# Nanobody replacements at the interface with an antibiotic biosynthesis monooxygenase

The target was an antibiotic biosynthesis monooxygenase from Actinomycetes.

Target sequence: MIVRMWEATIAPGRYDEAVEWVRRDLVKRALFTAGCMAAEILVHEGSPASVVLLTRWDVAPVFAEGPPDGMFVRARAQHLQTLRPDIA

Starting nanobody (numbered sequentially, not by an antibody scheme): QVQLQESGGGLVQAGGSLRLSCTASGRIENILYMGWFRQAPGKDREFVAAIDWPDGSTDNAGSVKGRFTISRDNAKNTVYLQMNSLKPEDTAVYYCAAILRINPDTDRYEVYWGQGTQVTVSS

This is the structural model for those sequences.
């Protein structure tokens, strides 16, 4: 089990637009990618605001979030393994 | 927990038509998308078509545009793939998929897959 954590800082004034893009575009594309099983969205409503997409995979992800230009000021992804990967 | 049951596959000559069906059962109240994917021998599974369950908007892969039509029957929780002008390169196992929101109060989602139905197009 691999968890991909994608986190992005939202450009000022674009919070609602960015969260909607994640909910409708990004989640669909991720879940329809081979190996993806689940997704969860988390937000931080600060200044600056941010969004996190957690996706769970049964194989190493081959996936690019591909955000629209100017929607995020920065983004990054990392892959995490579950602490006990050999327990069913 | 959701079960997807595909049907309608079979053997057809090139230029022919088939209609695939996929019925969802179980905890189906939160379906957001249903769609069709296919996998030919020795190839990766590829997207064919999907439908947004609440609003009915559709998306088709370029390779099947104009030949395949995805549709739905909300009352039966069933998605259809009408396949016209079939070609030998359409030969594959066709899989139904559904994306659900796990709980209406959360932003947690899961994807479920059917077992697949074989479509074989002979020349």
């Amino acid at each position: 089990m691999i968890v991909r954590m994608w986190e992005a800082t939202i450009a000022p004034g674009r919070y609602d637009e960015a969260v909607e893009w994640v909910r409708r575009d990004l989640v669909k594309r991720a879940l329809f990618t081979a190996g993806c099983m689940a997704a969860e969205i988390l937000v931080h409503e600060g200044s600056p605001a941010s969004v996190v997409l957690l996706t769970r995979w049964d194989v190493a992800p081959v996936f690019a979030e591909g955000p629209p230009d100017g929607m995020f000021v920065r983004a990054r992804a990392q892959h995490l393994q579950t602490l006990r990967p050999d327990i069913a | 927990q959701v079960q997807l049951q595909e049907s309608g596959g079979g053997l057809v000559q090139a230029g022919g038509s088939l209609r695939l069906s996929c019925t969802a059962s179980g905890r189906i109240e939160n379906i957001l998308y249903m769609g069709w994917f296919r996998q030919a021998p020795g190839k990766d599974r590829e997207f064919v078509a999907a439908i947004d369950w609440p609003d009915g908007s559709t998306d088709n892969a370029g390779s099947v545009k104009g030949r395949f039509t995805i549709s739905r029957d909300n009352a039966k929780n069933t998605v259809y793939l009408q396949m016209n002008s079939l070609k030998p390169e359409d030969t594959a196992v066709y899989y139904c998929a559904a994306i659900l929101r796990i709980n209406p109060d959360t932003d947690r989602y899961e994807v479920y897959w059917g077992q697949g139905t074989q479509v074989t197009v002979s020349s």

All structures and binding outcomes described here were predicted computationally, and none was measured.

## The CDR3 strand and the CDR2 edge

The R108Q mutant, in CDR3, was a better predicted binder than the starting design. Arg108 had rested against Glu40, on a target strand, without forming a salt bridge. Glutamine kept that contact and added a hydrogen bond, perhaps because its shorter side chain placed a donor nearer the carboxylate. This mutant became the baseline.

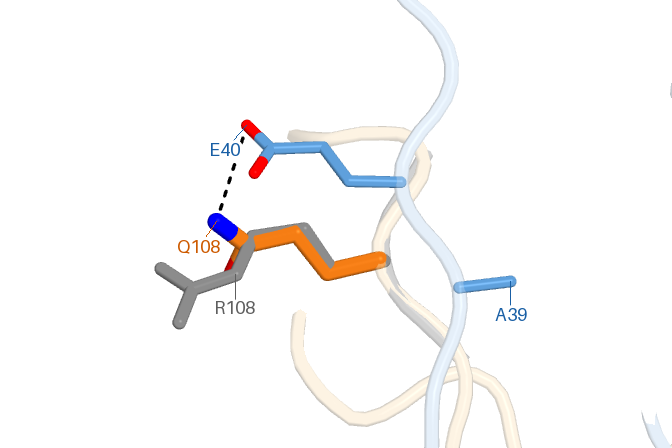
R108Q beside target Ala39 and Glu40, with the old side chain in gray, the new one in orange and target residues in blue. Throughout, dashed lines are the polar contacts of just the one model drawn; the text counts only contacts that most of the models share.

Combining Q108L and E110L in CDR3 was predicted to impair binding severely. Leu108 still lay against target Glu40 but could not hydrogen-bond to it, while Leu110 traded a salt bridge with target Arg56 for packing on target Ala38. Nonpolar contact apparently did not compensate for the lost polar interactions, although either replacement could have been responsible. Neither was kept.

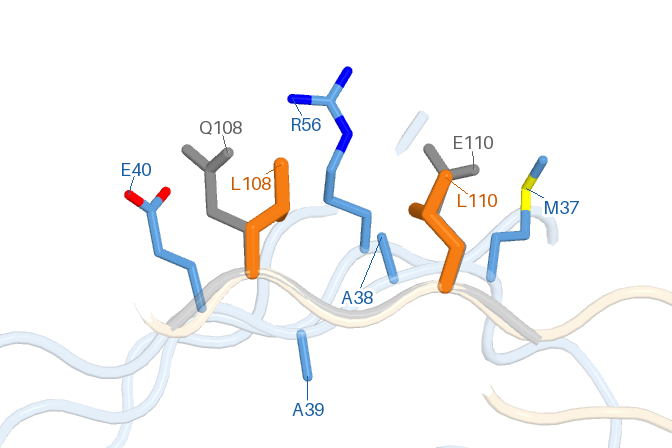
Q108L and E110L with target Met37, Ala38, Ala39, Glu40 and Arg56.

For D52K, in CDR2, the predicted effect was strongly negative. Asp52 had formed a salt bridge with Arg24, on a target helix, whereas lysine brought a positive charge close to that arginine. Binder Asp55 also lost its salt bridge to Arg24, and binder Tyr33 lost its hydrogen bond to the Arg24 backbone. Charge repulsion probably unsettled the whole cluster, and Asp52 was retained.

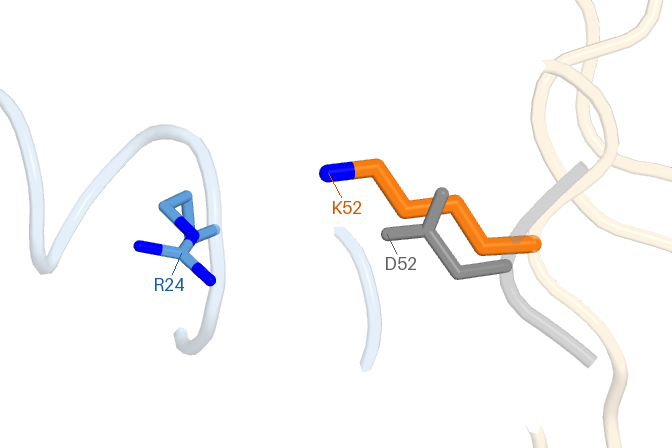
D52K next to target Arg24.

## The hydrophobic face of CDR3

Y109W was computed to be highly unfavorable. Tyr109 had bridged the target's helical and strand surfaces, packing against Val27, Leu31, Ala39 and Ile41 while its backbone hydrogen-bonded to that of Ala39. The mutant could not be placed reliably on the target, so its contacts were unknown. The site may be closely matched to tyrosine's shape, leaving no room for an indole. The baseline was unchanged.

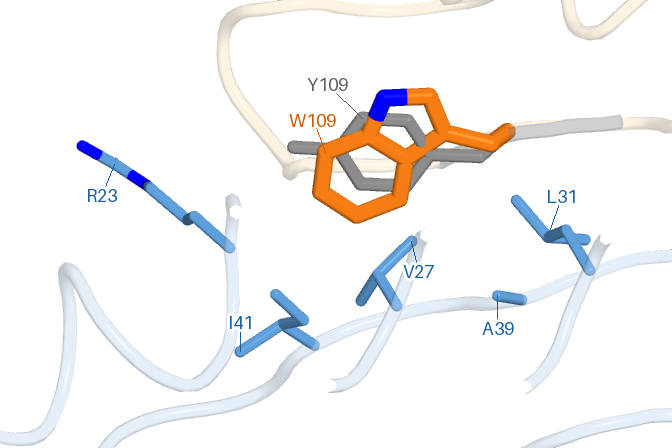
Y109W with target Arg23, Val27, Leu31, Ala39 and Ile41.

V111I was predicted to be tolerated, leaving binding about the same. Like valine, isoleucine lay against target Leu31, Phe32 and Met37 and paired with the Met37 backbone. Nearby, binder Ala50 gained contact with target Phe32 as binder Ala97 lost it, and binder Tyr109 no longer packed on target Leu31. The extra carbon seemed only to redistribute the packing, and the baseline kept Val111.

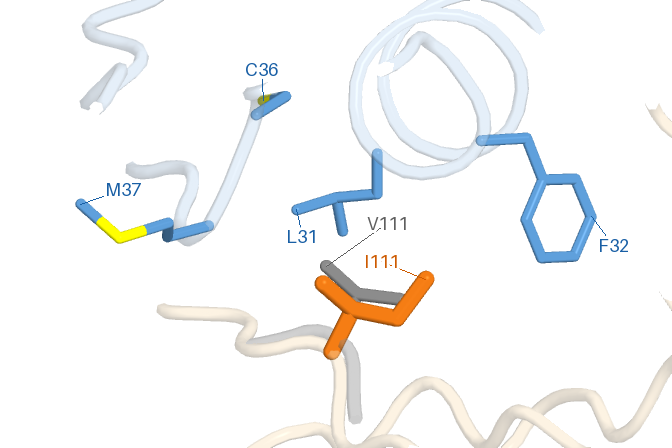
V111I among target Leu31, Phe32, Cys36 and Met37.

The mutant carrying Q108E and Y109I was a much poorer predicted binder. No dependable binding arrangement emerged to compare with the earlier hydrogen bond from Gln108 to target Glu40 or the broad packing of Tyr109. Glutamate may have been repelled by Glu40, and isoleucine may have been too short to span the tyrosine's site. These effects could not be separated, and both replacements were discarded.

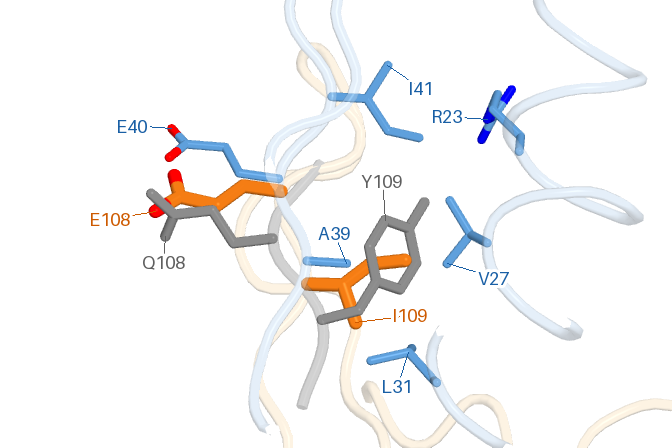
Q108E and Y109I with target Arg23, Val27, Leu31, Ala39, Glu40 and Ile41.

## CDR1 and CDR3 at the helical surface

In CDR1, Y33R was predicted to be very damaging. Tyr33 had leaned on target Lys28 and Phe32 and hydrogen-bonded to the backbone of target Arg24. With arginine there, the nanobody's position on the target was uncertain. A flexible cation would plausibly be a poor substitute for an aromatic ring beside the positively charged Arg24 and Lys28. The replacement was not adopted.

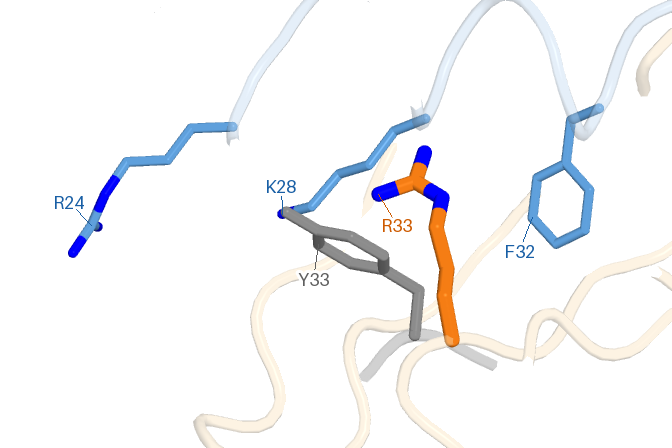
Y33R with target Arg24, Lys28 and Phe32.

Together, Y33W and D107F were predicted to improve binding. Trp33 gave up tyrosine's hydrogen bond but packed against target Arg24 as well as Lys28 and Phe32. In CDR3, Phe107 exchanged aspartate's salt bridge with target Arg23 for packing against that residue, while preserving both the side-chain contact and the backbone hydrogen bond with target Ile41. Binder Gln108 lost its hydrogen bond to target Glu40.

Aromatic rings can lie along arginine and lysine side chains, and such packing may have outweighed the lost polar contacts. Neither replacement could be credited alone, and both entered the baseline.

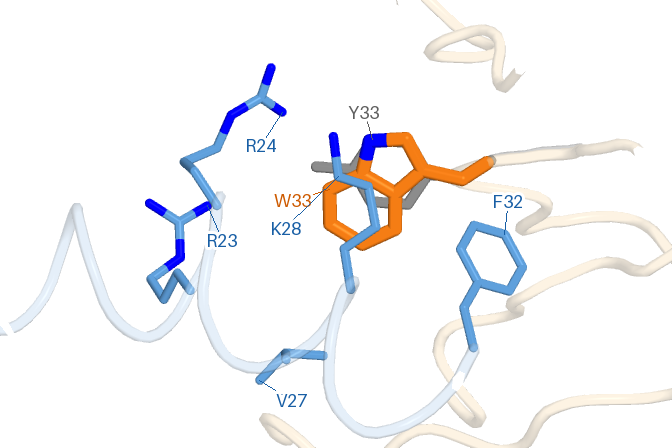
Y33W with target Arg23, Arg24, Val27, Lys28 and Phe32.

Pairing M34V in CDR1 with V111I in CDR3 was predicted to be advantageous. Val34, like the methionine before it, only grazed target Phe32. Ile111 reproduced valine's contacts with target Leu31, Phe32 and Met37, including the backbone hydrogen bond, while binder Ala97 lost contact with Phe32. These contacts did not explain the gain. V111I alone had been neutral in an earlier baseline, so the benefit could have come from Val34, the combination or the changed surroundings. Both replacements were carried forward.

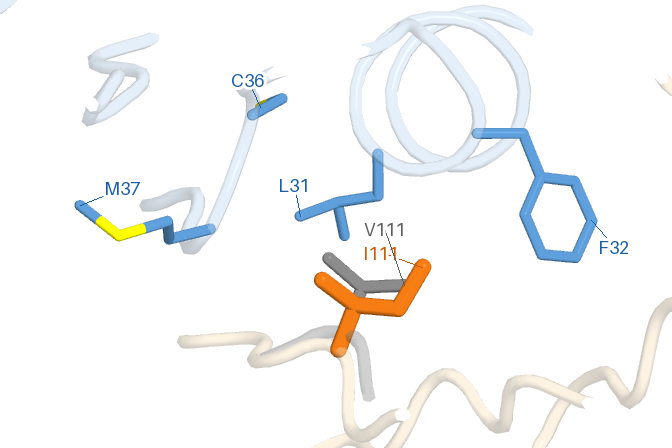
V111I beside target Leu31, Phe32, Cys36 and Met37.

## CDR3 and the neighboring loops

Q108L with Y109S had a large negative predicted effect. Leu108 packed on target Glu40 as glutamine had, and binder Glu110 gained contact with target Ala38. Ser109 maintained the backbone hydrogen bond to target Ala39 but lost all of tyrosine's packing against target Val27, Leu31, Ala39 and Ile41. Emptying that site was the likelier cause, although Leu108 may have contributed. The baseline stood.

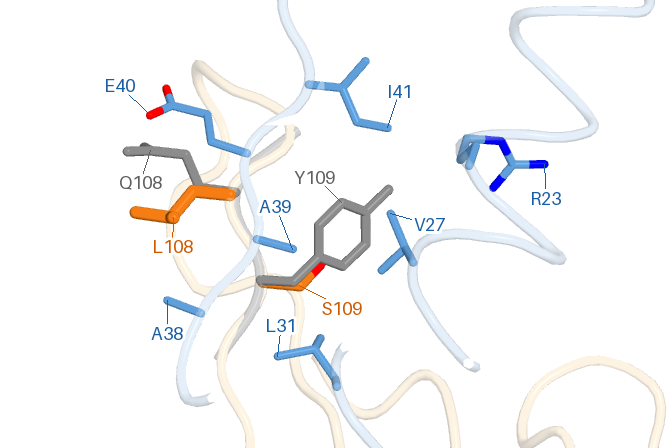
Q108L and Y109S with target Arg23, Val27, Leu31, Ala38, Ala39, Glu40 and Ile41.

Introducing F107I gave a far poorer predicted binder. Isoleucine retained the packing and backbone hydrogen bond with target Ile41 but lost phenylalanine's contact with target Arg23. Binder Gln108 regained its hydrogen bond to target Glu40, which did not offset the change. This suggested that a flat ring reaching Arg23 mattered more than hydrophobicity alone, and Phe107 remained.

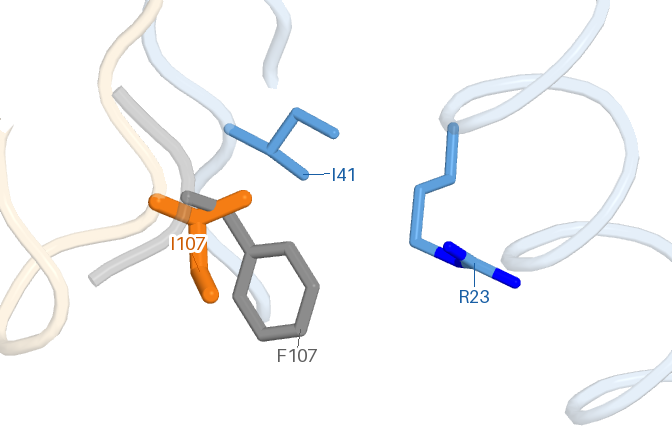
F107I with target Arg23 and Ile41.

The combination of D52S and E110D was computed to be unfavorable. Ser52 made no persistent contact with the target, forfeiting aspartate's salt bridge to Arg24. Asp110 merely brushed target Met37 and Ala38, as Glu110 did in this baseline. The missing salt bridge was the more evident explanation, though it was not tested in isolation. Neither replacement was retained.

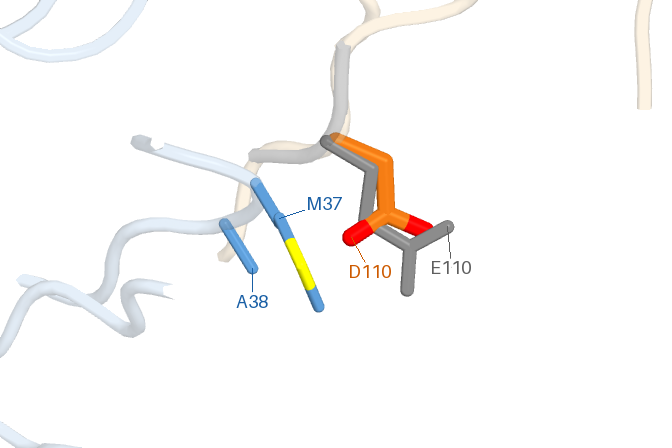
E110D near target Met37 and Ala38.

F107L was predicted to impair binding greatly. Leucine lost the packing against target Arg23 and Ile41, along with the backbone hydrogen bond to Ile41, and made only glancing contact with target Ala39 and Glu40. As with isoleucine, an aliphatic side chain seemed unable to stand in for the ring. The baseline again kept Phe107.

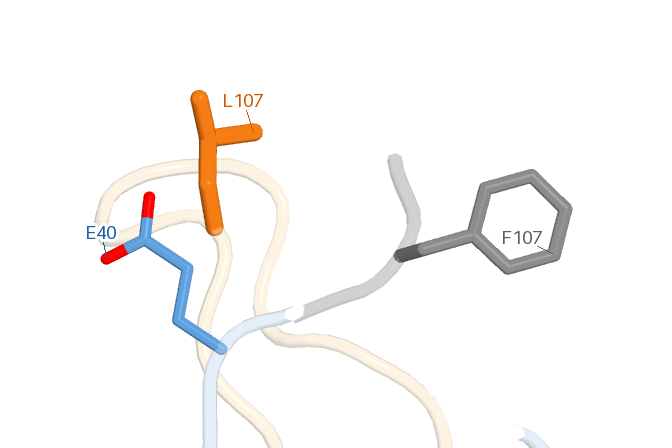
F107L near target Glu40, with the earlier binder superposed on the mutant's pose.

Q108N together with Y109K was predicted to be severely damaging. The contact of Gln108 with target Glu40 and the packing and backbone pairing of Tyr109 gave way to a complex too uncertain to interpret. Lysine would bring a charge into a largely nonpolar site, and asparagine would have less reach toward Glu40, so either might have contributed. Both were set aside.

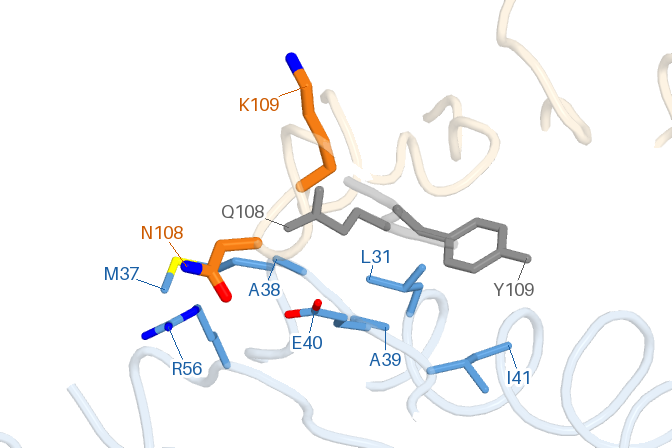
Q108N and Y109K superposed on the earlier design's pose, with target Leu31, Met37, Ala38, Ala39, Glu40, Ile41 and Arg56.

With D52W and E110R, the predicted effect was negative. Trp52 packed against target Arg24 in place of the salt bridge, and Arg110 went from glutamate's marginal contacts to packing on target Ala38. Several other binder residues found new partners: Phe47 met target Phe32, Ser57 hydrogen-bonded to target Arg24, and Asp59 formed a salt bridge with target Lys28. However, binder Trp33 lost its packing on Arg24 and Phe32, and binder Asp55 lost its salt bridge to Arg24. The new contacts apparently did not make up for those displaced, and the pair was not kept.

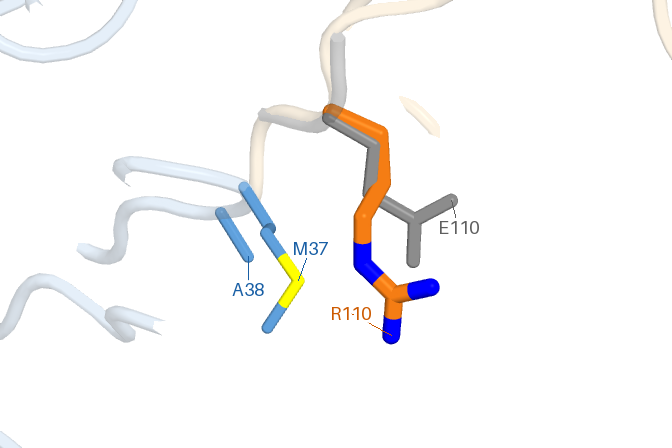
E110R near target Met37 and Ala38.

Combining G35Y in CDR1 with I111L in CDR3 was computed to be strongly unfavorable. Gly35 had been at the fringe of target Phe32, while Ile111 had packed on target Leu31, Phe32 and Met37 and paired with the Met37 backbone. The mutant had no well-defined placement. Tyrosine may have crowded Phe32, or leucine's different branching may have disturbed the packing. The baseline was left as it was.

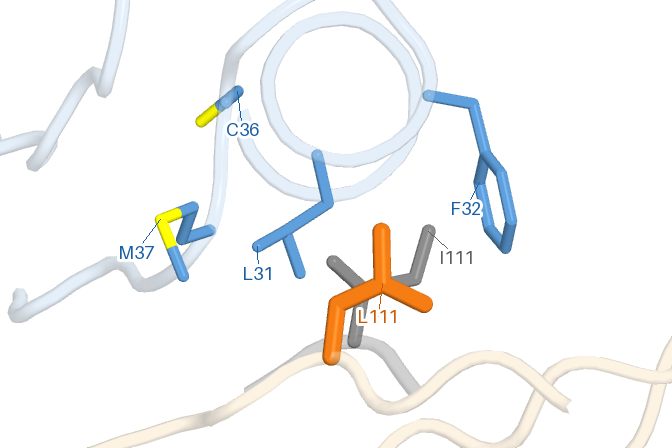
I111L with target Leu31, Phe32, Cys36 and Met37.

## The complete interface

The best design overall carried Y33W, M34V, D107F, R108Q and V111I. It was a far better predicted binder than the starting nanobody, and its interface was modelled with confidence.

Final sequence: QVQLQESGGGLVQAGGSLRLSCTASGRIENILWVGWFRQAPGKDREFVAAIDWPDGSTDNAGSVKGRFTISRDNAKNTVYLQMNSLKPEDTAVYYCAAILRINPDTFQYEIYWGQGTQVTVSS

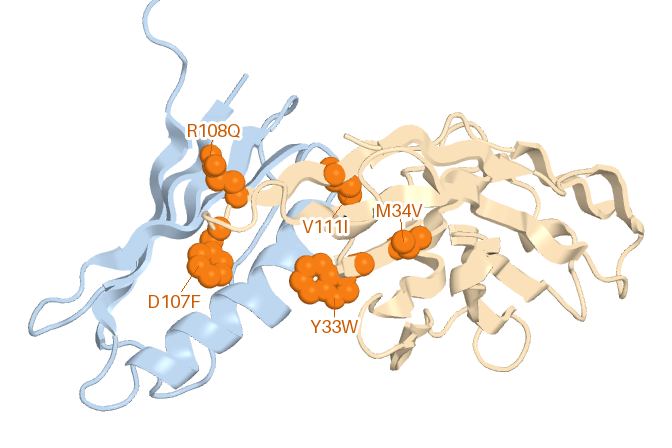
The final complex, with the target in pale blue, the binder in pale orange and side chains that differ from the start as orange spheres.

The predictions favored a CDR3 whose backbone paired with target Ile41, Ala39 and Met37 through binder positions 107, 109 and 111. Position 107 preferred phenylalanine, which reached target Arg23, over isoleucine or leucine. Position 109 favored tyrosine across target Val27, Leu31, Ala39 and Ile41, and every mutant that replaced it fared much worse. Position 111 accepted β-branched valine or isoleucine against target Leu31 and Phe32, while glutamine at 108 suited target Glu40.

On the helical side, the predictions favored an aromatic residue at binder position 33 against target Lys28 and Phe32, with binder Phe37, Ala50 and Ile99 also surrounding Phe32. Binder Asp52 and Asp55 supplied the negative charges for target Arg24. The predictions argued against positive charge at positions 33 and 52 and, less certainly because those replacements came in pairs, against removing the acid at 52 or adding bulk at 35.